Substitutions in a minibinder against DNA polymerase III subunit chi

The target was DNA polymerase III subunit chi: MADTPAPEWWFYHLSRTTLEQAAAPLMAKCLEAGWRVLAVSPSAERRAALDAALWTYEDKSFLPHGQAEAPGLDAARQPVLLSAKAENVNGAAALVLMDGVTVPVDAPYTRCMVMFDDGDSGARTKARAQFKAAKDAGLVTRYFQQTPKGGWSEAGV

The starting binder had this sequence: NNNEYVKKFKFRHHEIGLTEEEVREHERYVPGLPDETRRDVEEAVKGVKDEEERAALAEIVLAILYFWSRMGAGVSVYHIRMLVAKLLR

A model of the two together, with the target as the first chain:
Amino acid sequence: MADTPAPEWWFYHLSRTTLEQAAAPLMAKCLEAGWRVLAVSPSAERRAALDAALWTYEDKSFLPHGQAEAPGLDAARQPVLLSAKAENVNGAAALVLMDGVTVPVDAPYTRCMVMFDDGDSGARTKARAQFKAAKDAGLVTRYFQQTPKGGWSEAGV
Amino acid sequence: NNNEYVKKFKFRHHEIGLTEEEVREHERYVPGLPDETRRDVEEAVKGVKDEEERAALAEIVLAILYFWSRMGAGVSVYHIRMLVAKLLR
């Protein structure tokens, strides 16, 4: 058994904002904690929208980021890397999973963050499966719902 | 903290949480950036006609690039162009 700390699994259920608007401040908090971020979606449209949101969500914010597929970028050296695949090429401690992407619950990250839109039934089903797998494995799991004001409220608290 | 760093940068480095040693390192680092990087920044701000504004913009971009280097970030011409575009808004 690897002597690696088990990941915590945090689930973010969105109902008020775009995923991109919600994700950018969470990624900023990860960088503040000293964690590089790998954000995964198979959708090129999602990755482009998140890339743009990271430039614009806060006028005075300058988070270094890039898309793994972009020509001329060194993916391994992006503190926030947006990718189609859950391949940890940038040394991420935080994994952000979008659009129904799942990984094994013992994936070697400090924090696995699953973000899903209320209106996307496929992503919700995948998030539910990921939640059950993490819970069955005895891992720390936390579930957050978006409040009317755009913040987060933890379910079961 | 990233937002606090950026908000205060244009006034004084020490106001954005840098130590005196980091400020001295920043001054040495900026002149020691690869010639390519400095040229890329100069090219990206070339369209700004006012000389004082152009110099100030270049300095801000170089300072952000210094901060990014502290995070181990790889920088490309794309990043430099996007920084300039964002700062000019």

All structures and effects described here were predicted by a model rather than measured, and real binding may differ.

1. We begin with M71R, in helix 3 of the binder, which seemed to hurt predicted binding badly. The methionine had rested against L31, P64 and P79 of the target. Arginine kept the backbone hydrogen bond to target R36 but gave up all that packing, probably because a charged group is a poor partner for a nonpolar patch. The starting design remained the parent sequence.

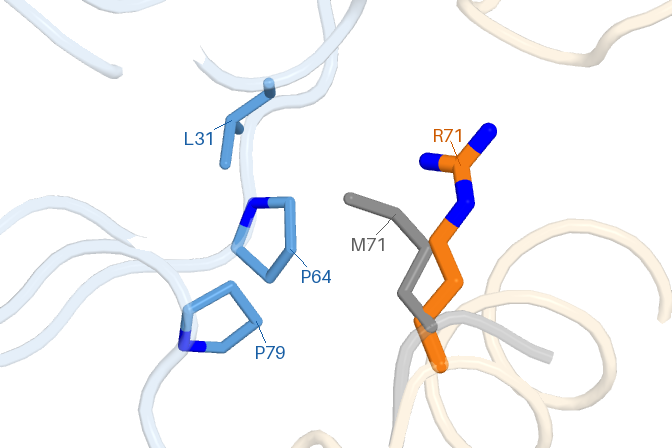
M71R near target L31, P64 and P79, with the old side chain in gray, the new one in orange and target residues in blue. Here and below, any dashes link polar atoms that lie close in one sampled model; the text counts only contacts that most of the models share.

2. For this binder, the loop substitution G72D was predicted to help binding. Like the glycine, aspartate made a backbone hydrogen bond to target R36. It added a salt bridge to target R77, while binder A73 lost its backbone bond to that arginine. The gain could have come from the charge, or simply from replacing a flexible glycine. G72D was carried into the parent sequence.

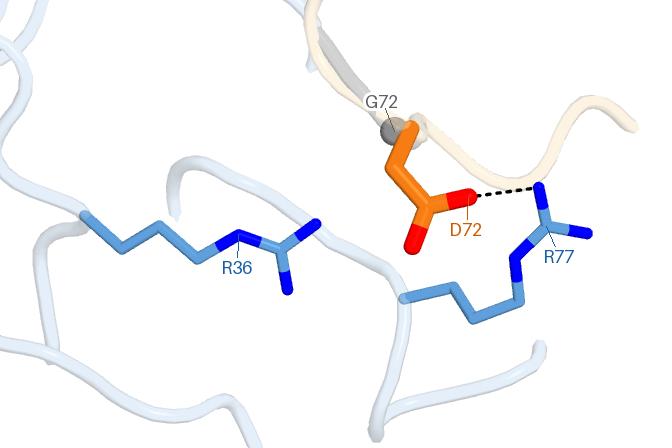
G72D with target R36 and R77.

3. The modelled complex bearing L83I, in helix 4, was likely no tighter or looser than that of the parent sequence. Leucine and isoleucine both lay against target W55 and F62, so these aromatic rings apparently accepted either hydrophobic shape. We kept the leucine.

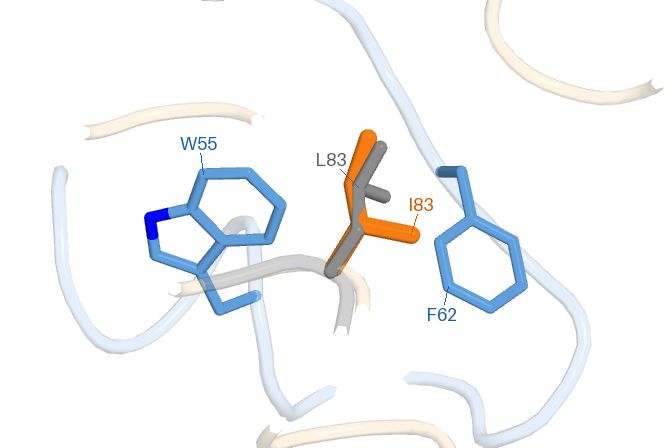
L83I beside target W55 and F62.

4. The G74P variant's predicted affinity for the target decreased sharply. This loop glycine had used its backbone to hydrogen bond with target Q78 and with the backbone of target R77. Proline touched both residues but made neither bond. Elsewhere, binder W68 lost its packing against target F62, and binder E15 met target K60. Proline has no amide hydrogen and restricts the backbone, which may have spoiled the loop's close fit. It was not retained.

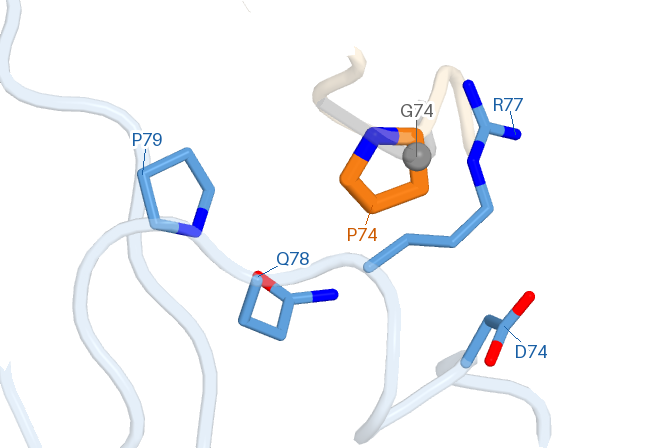
G74P among target D74, R77, Q78 and P79.

5. After K86Y, in helix 4, computed binding deteriorated greatly. The lysine had donated hydrogen bonds to the backbone of target W55, E58 and S61, while lying along W55, D59 and F62. The tyrosine variant could not be placed reliably, so we have no new contacts to compare. Presumably a rigid ring could not replace a flexible chain whose charged tip reaches several carbonyls at once. The lysine stayed.

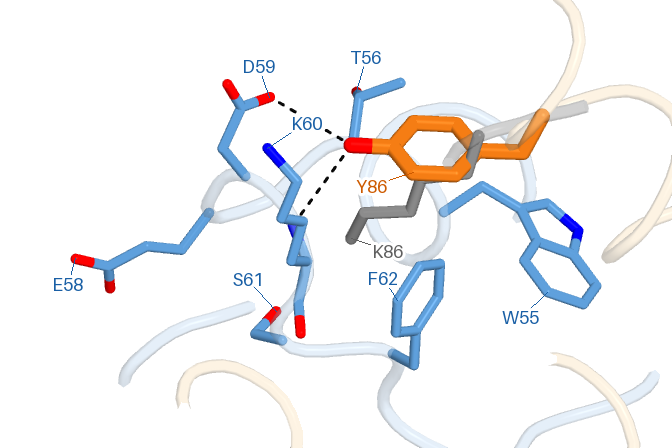
K86Y with nearby target residues, including W55, E58, D59, S61 and F62.

6. The loop substitution A73V seemed not to matter for predicted binding. Valine sat against target P64 and P79, as alanine had, and made a backbone hydrogen bond to target R77. Binder Y78 gained a bond to target D51, but binder W68 lost its packing with target F62, and binder D72 its backbone bond to target R36. These changes may have cancelled out, and the parent sequence stood.

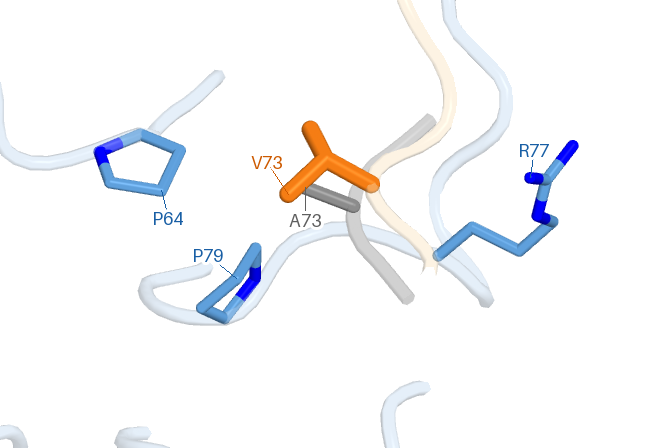
A73V with target P64, R77 and P79.

7. For this binder, F9V in strand 1 was modelled as binding-neutral. Neither phenylalanine nor valine made lasting contact with the target, which probably explains why the ring was dispensable. A salt bridge appeared between binder D72 and target R36, without evident benefit, and the substitution was not kept.

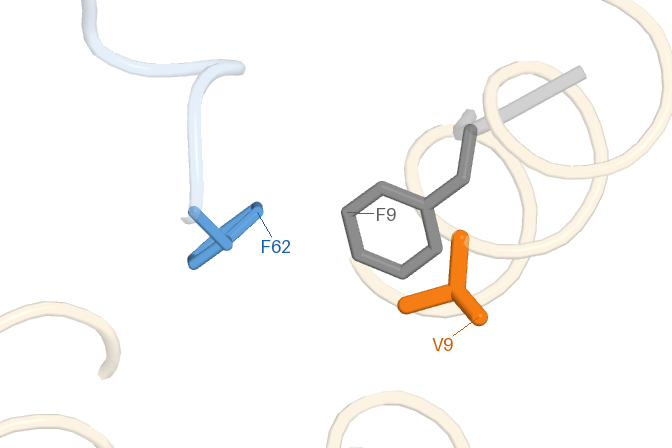
F9V, shown with target F62.

8. The predicted complex with the G74T binder was likely far looser than with the parent sequence. Threonine leaned on target D74 and R77 and kept the backbone hydrogen bond to target Q78. However, the backbone pairing with target R77 disappeared, as did the bond from binder H79 to target Q78. Threonine does have an amide hydrogen, so the trouble it shared with proline may have been fitting a side chain here at all. We stayed with glycine.

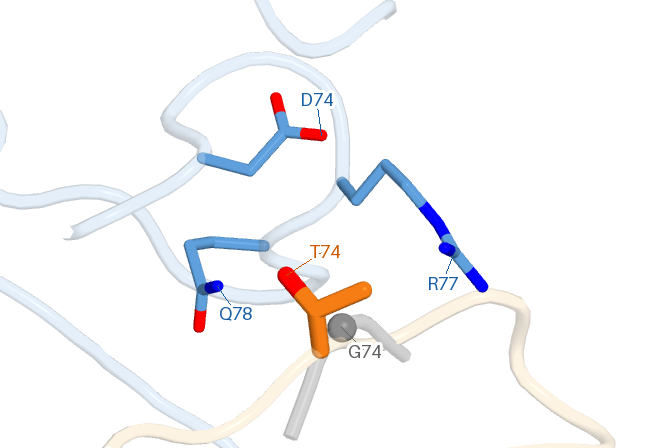
G74T beside target D74, R77 and Q78.

9. Expected binding remained comparable after E15Y, in strand 2. The glutamate had no consistent partner on the target, whereas tyrosine lay against target K60, and binder D72 again formed a salt bridge with target R36. Contact with a flexible lysine may have been too weak to matter. The parent sequence was unchanged.

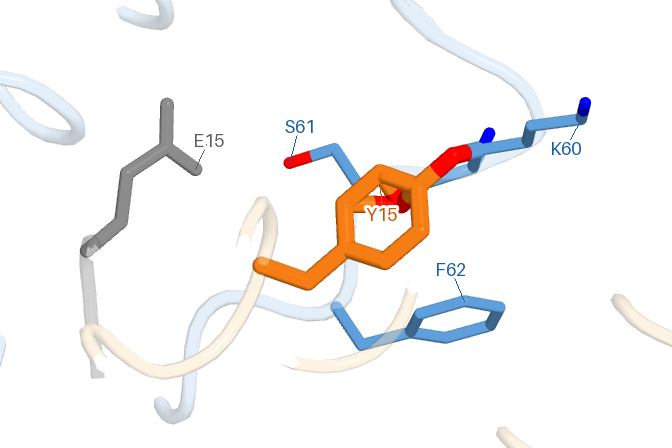
E15Y near target K60, S61 and F62, with the old binder laid onto the new pose.

10. F11D, in strand 1, seemed to make no difference to modelled binding. The phenylalanine had touched target K60, while aspartate found no stable contact, even with that oppositely charged lysine. Together with the previous variant, this suggested that an aromatic ring against K60 was worth little. F11D was set aside.

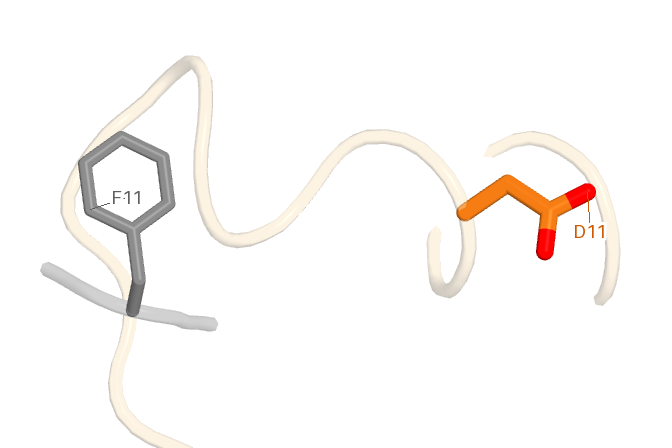
F11D, with the old binder laid onto the new pose and no target residue close enough to draw.

11. For this binder, A73F was predicted to hinder binding severely. Phenylalanine kept the loop alanine's contacts with target P64 and P79 and also reached target Q78, while binder Y78 gained a hydrogen bond to target D51. Further along helix 4, though, binder L83 lost its packing with target W55, and binder K86 with target D59. Since valine had been tolerated, the larger ring may have wedged the binder out of position. Alanine was retained.

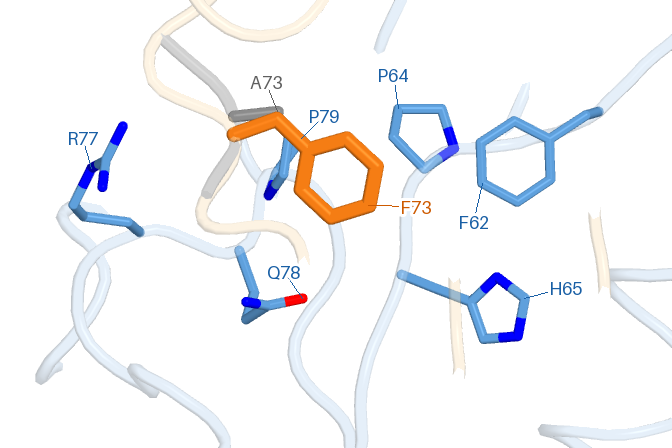
A73F among target F62, P64, H65, R77, Q78 and P79.

12. The H13D variant's computed affinity for the target increased greatly. The histidine, in the loop between strands 1 and 2, had made no persistent contact. Aspartate engaged target K60 through both a salt bridge and a backbone hydrogen bond, plausibly giving the binder an additional anchor. The bridge from binder D72 to target R36 also appeared, but we had already seen it in neutral variants, so K60 was the likelier explanation. H13D joined G72D in the parent sequence.

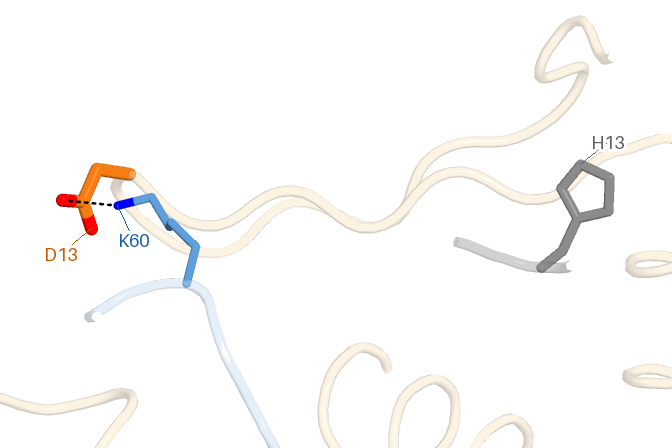
H13D and target K60, with the old binder laid onto the new pose.

13. With D72Q, the modelled complex was likely about as tight as with the new parent sequence. Glutamine preserved the loop's backbone hydrogen bond to target R36 but lost the salt bridges to target R36 and R77. Those bridges therefore seemed dispensable, at least with binder D13 present, and the earlier gain here may have owed more to replacing glycine than to adding charge. We kept the aspartate.

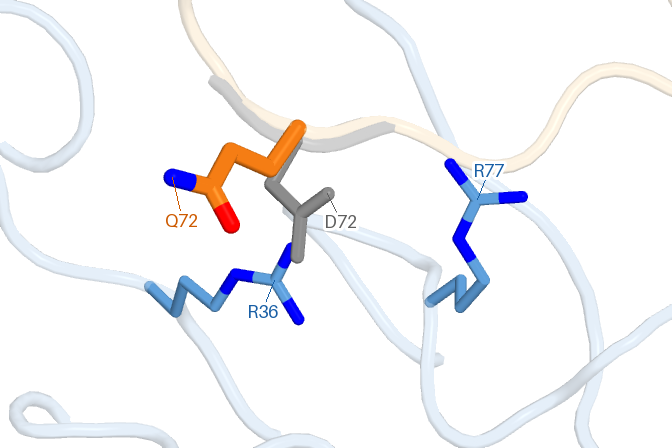
D72Q with target R36 and R77.

14. Predicted binding remained comparable after M71L, in helix 3. In this parent sequence the methionine contacted target P64 and made a backbone hydrogen bond to target R36, and leucine did both. Set beside the arginine result, this suggested a need for a nonpolar side chain rather than for methionine itself. The substitution was not carried forward.

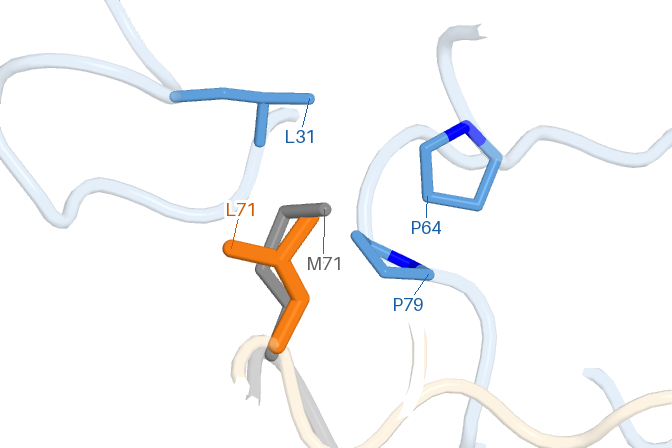
M71L near target L31, P64 and P79.

15. L83P seemed to hurt computed binding a great deal. Proline still touched target W55 and F62, as leucine had, so the local contacts did not explain the drop. Elsewhere, binder Y78 gained a hydrogen bond to target H65, and binder D13 lost its salt bridge with target K60. Proline interrupts helical hydrogen bonding, and it may have distorted helix 4 and shifted the wider interface. Leucine stayed in place.

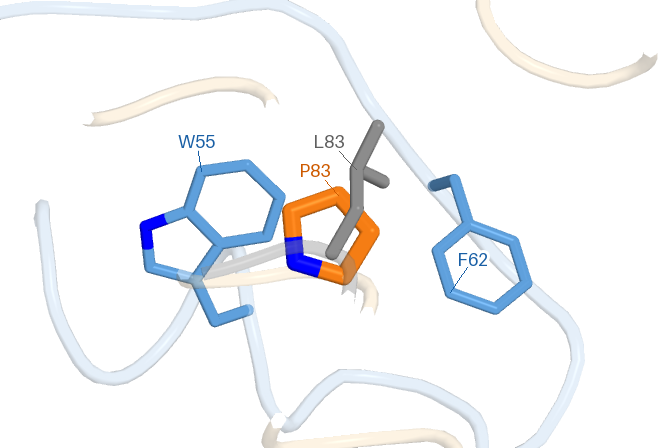
L83P beside target W55 and F62.

16. For this binder, G74Y was expected to hinder binding. Tyrosine lay against target L73, D74 and R77 and preserved the loop's backbone pairing with R77. Target Q78, however, lost its hydrogen bonds to both this position and binder H79. The surviving pairing may have made the penalty milder than with proline or threonine, but added packing again appeared unable to replace glycine's fit. The parent sequence stood.

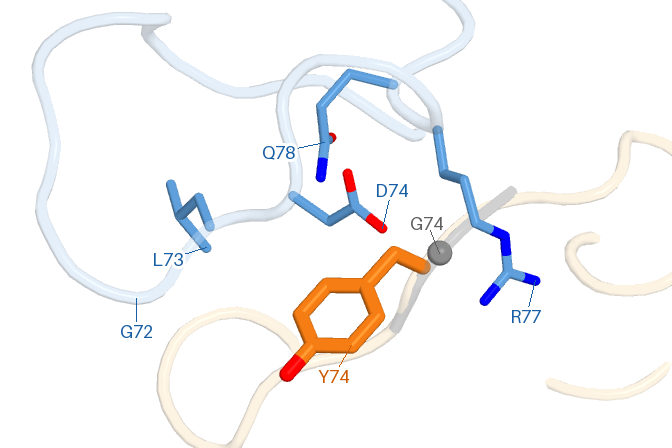
G74Y among target G72, L73, D74, R77 and Q78.

17. The H79Q variant's predicted affinity for the target was maintained. This helix 4 histidine had hydrogen bonded to target Q78 and the backbone of target H65, and had touched target L73. Glutamine lost the L73 contact but made both bonds, suggesting that its amide could stand in for the ring's nitrogens. We kept the histidine.

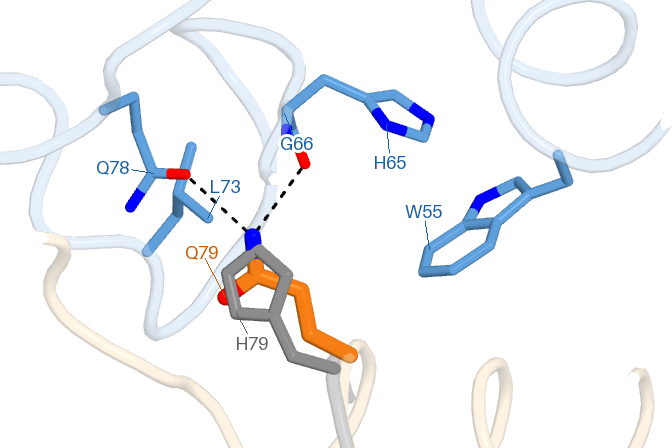
H79Q with target W55, H65, G66, L73 and Q78.

The best design overall carried G72D and H13D, and was predicted to bind far better than the starting binder. Its sequence was: NNNEYVKKFKFRDHEIGLTEEEVREHERYVPGLPDETRRDVEEAVKGVKDEEERAALAEIVLAILYFWSRMDAGVSVYHIRMLVAKLLR

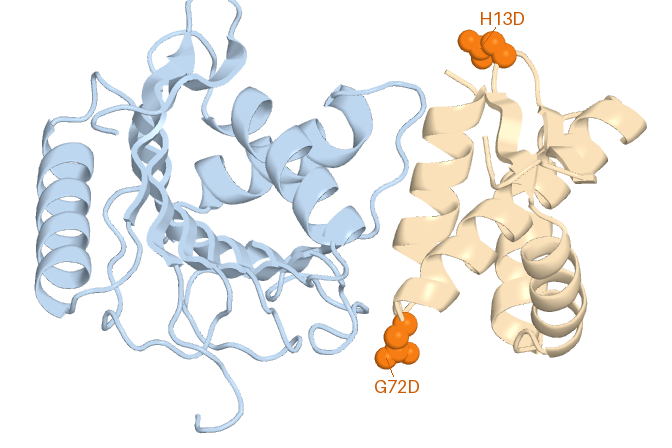
The final complex, with the target in pale blue, the binder in pale orange and the side chains that differ from the start as orange spheres.

So what did this target want from a binder? The predictions favored hydrophobic cover over target W55 and F62, supplied by binder I64, W68, M82, L83 and L87. Of these, only position 83 was varied, and it took leucine or isoleucine. Beside them, the models favored a lysine at binder position 86, bonding to the backbone of target W55, E58 and S61.

Around target P64 and P79, the predictions favored a nonpolar side chain at binder position 71 and a small one at 73. They favored glycine at binder position 74, against target R77 and Q78, and accepted either histidine or glutamine as the hydrogen bonding partner at binder position 79. At binder position 72, aspartate did better than glycine, and glutamine served about as well. The largest predicted gain came from aspartate at binder position 13, facing target K60. Placement appeared to matter, since the same charge at binder position 11 brought nothing.

The choices to avoid in the binder, according to the predictions, were arginine at 71, a bulky ring at 73, replacing the glycine at 74, proline at 83 and tyrosine at 86. Several of these touched more of the target and still fared worse, so the models favored preserving backbone hydrogen bonds and a close fit over adding bulk.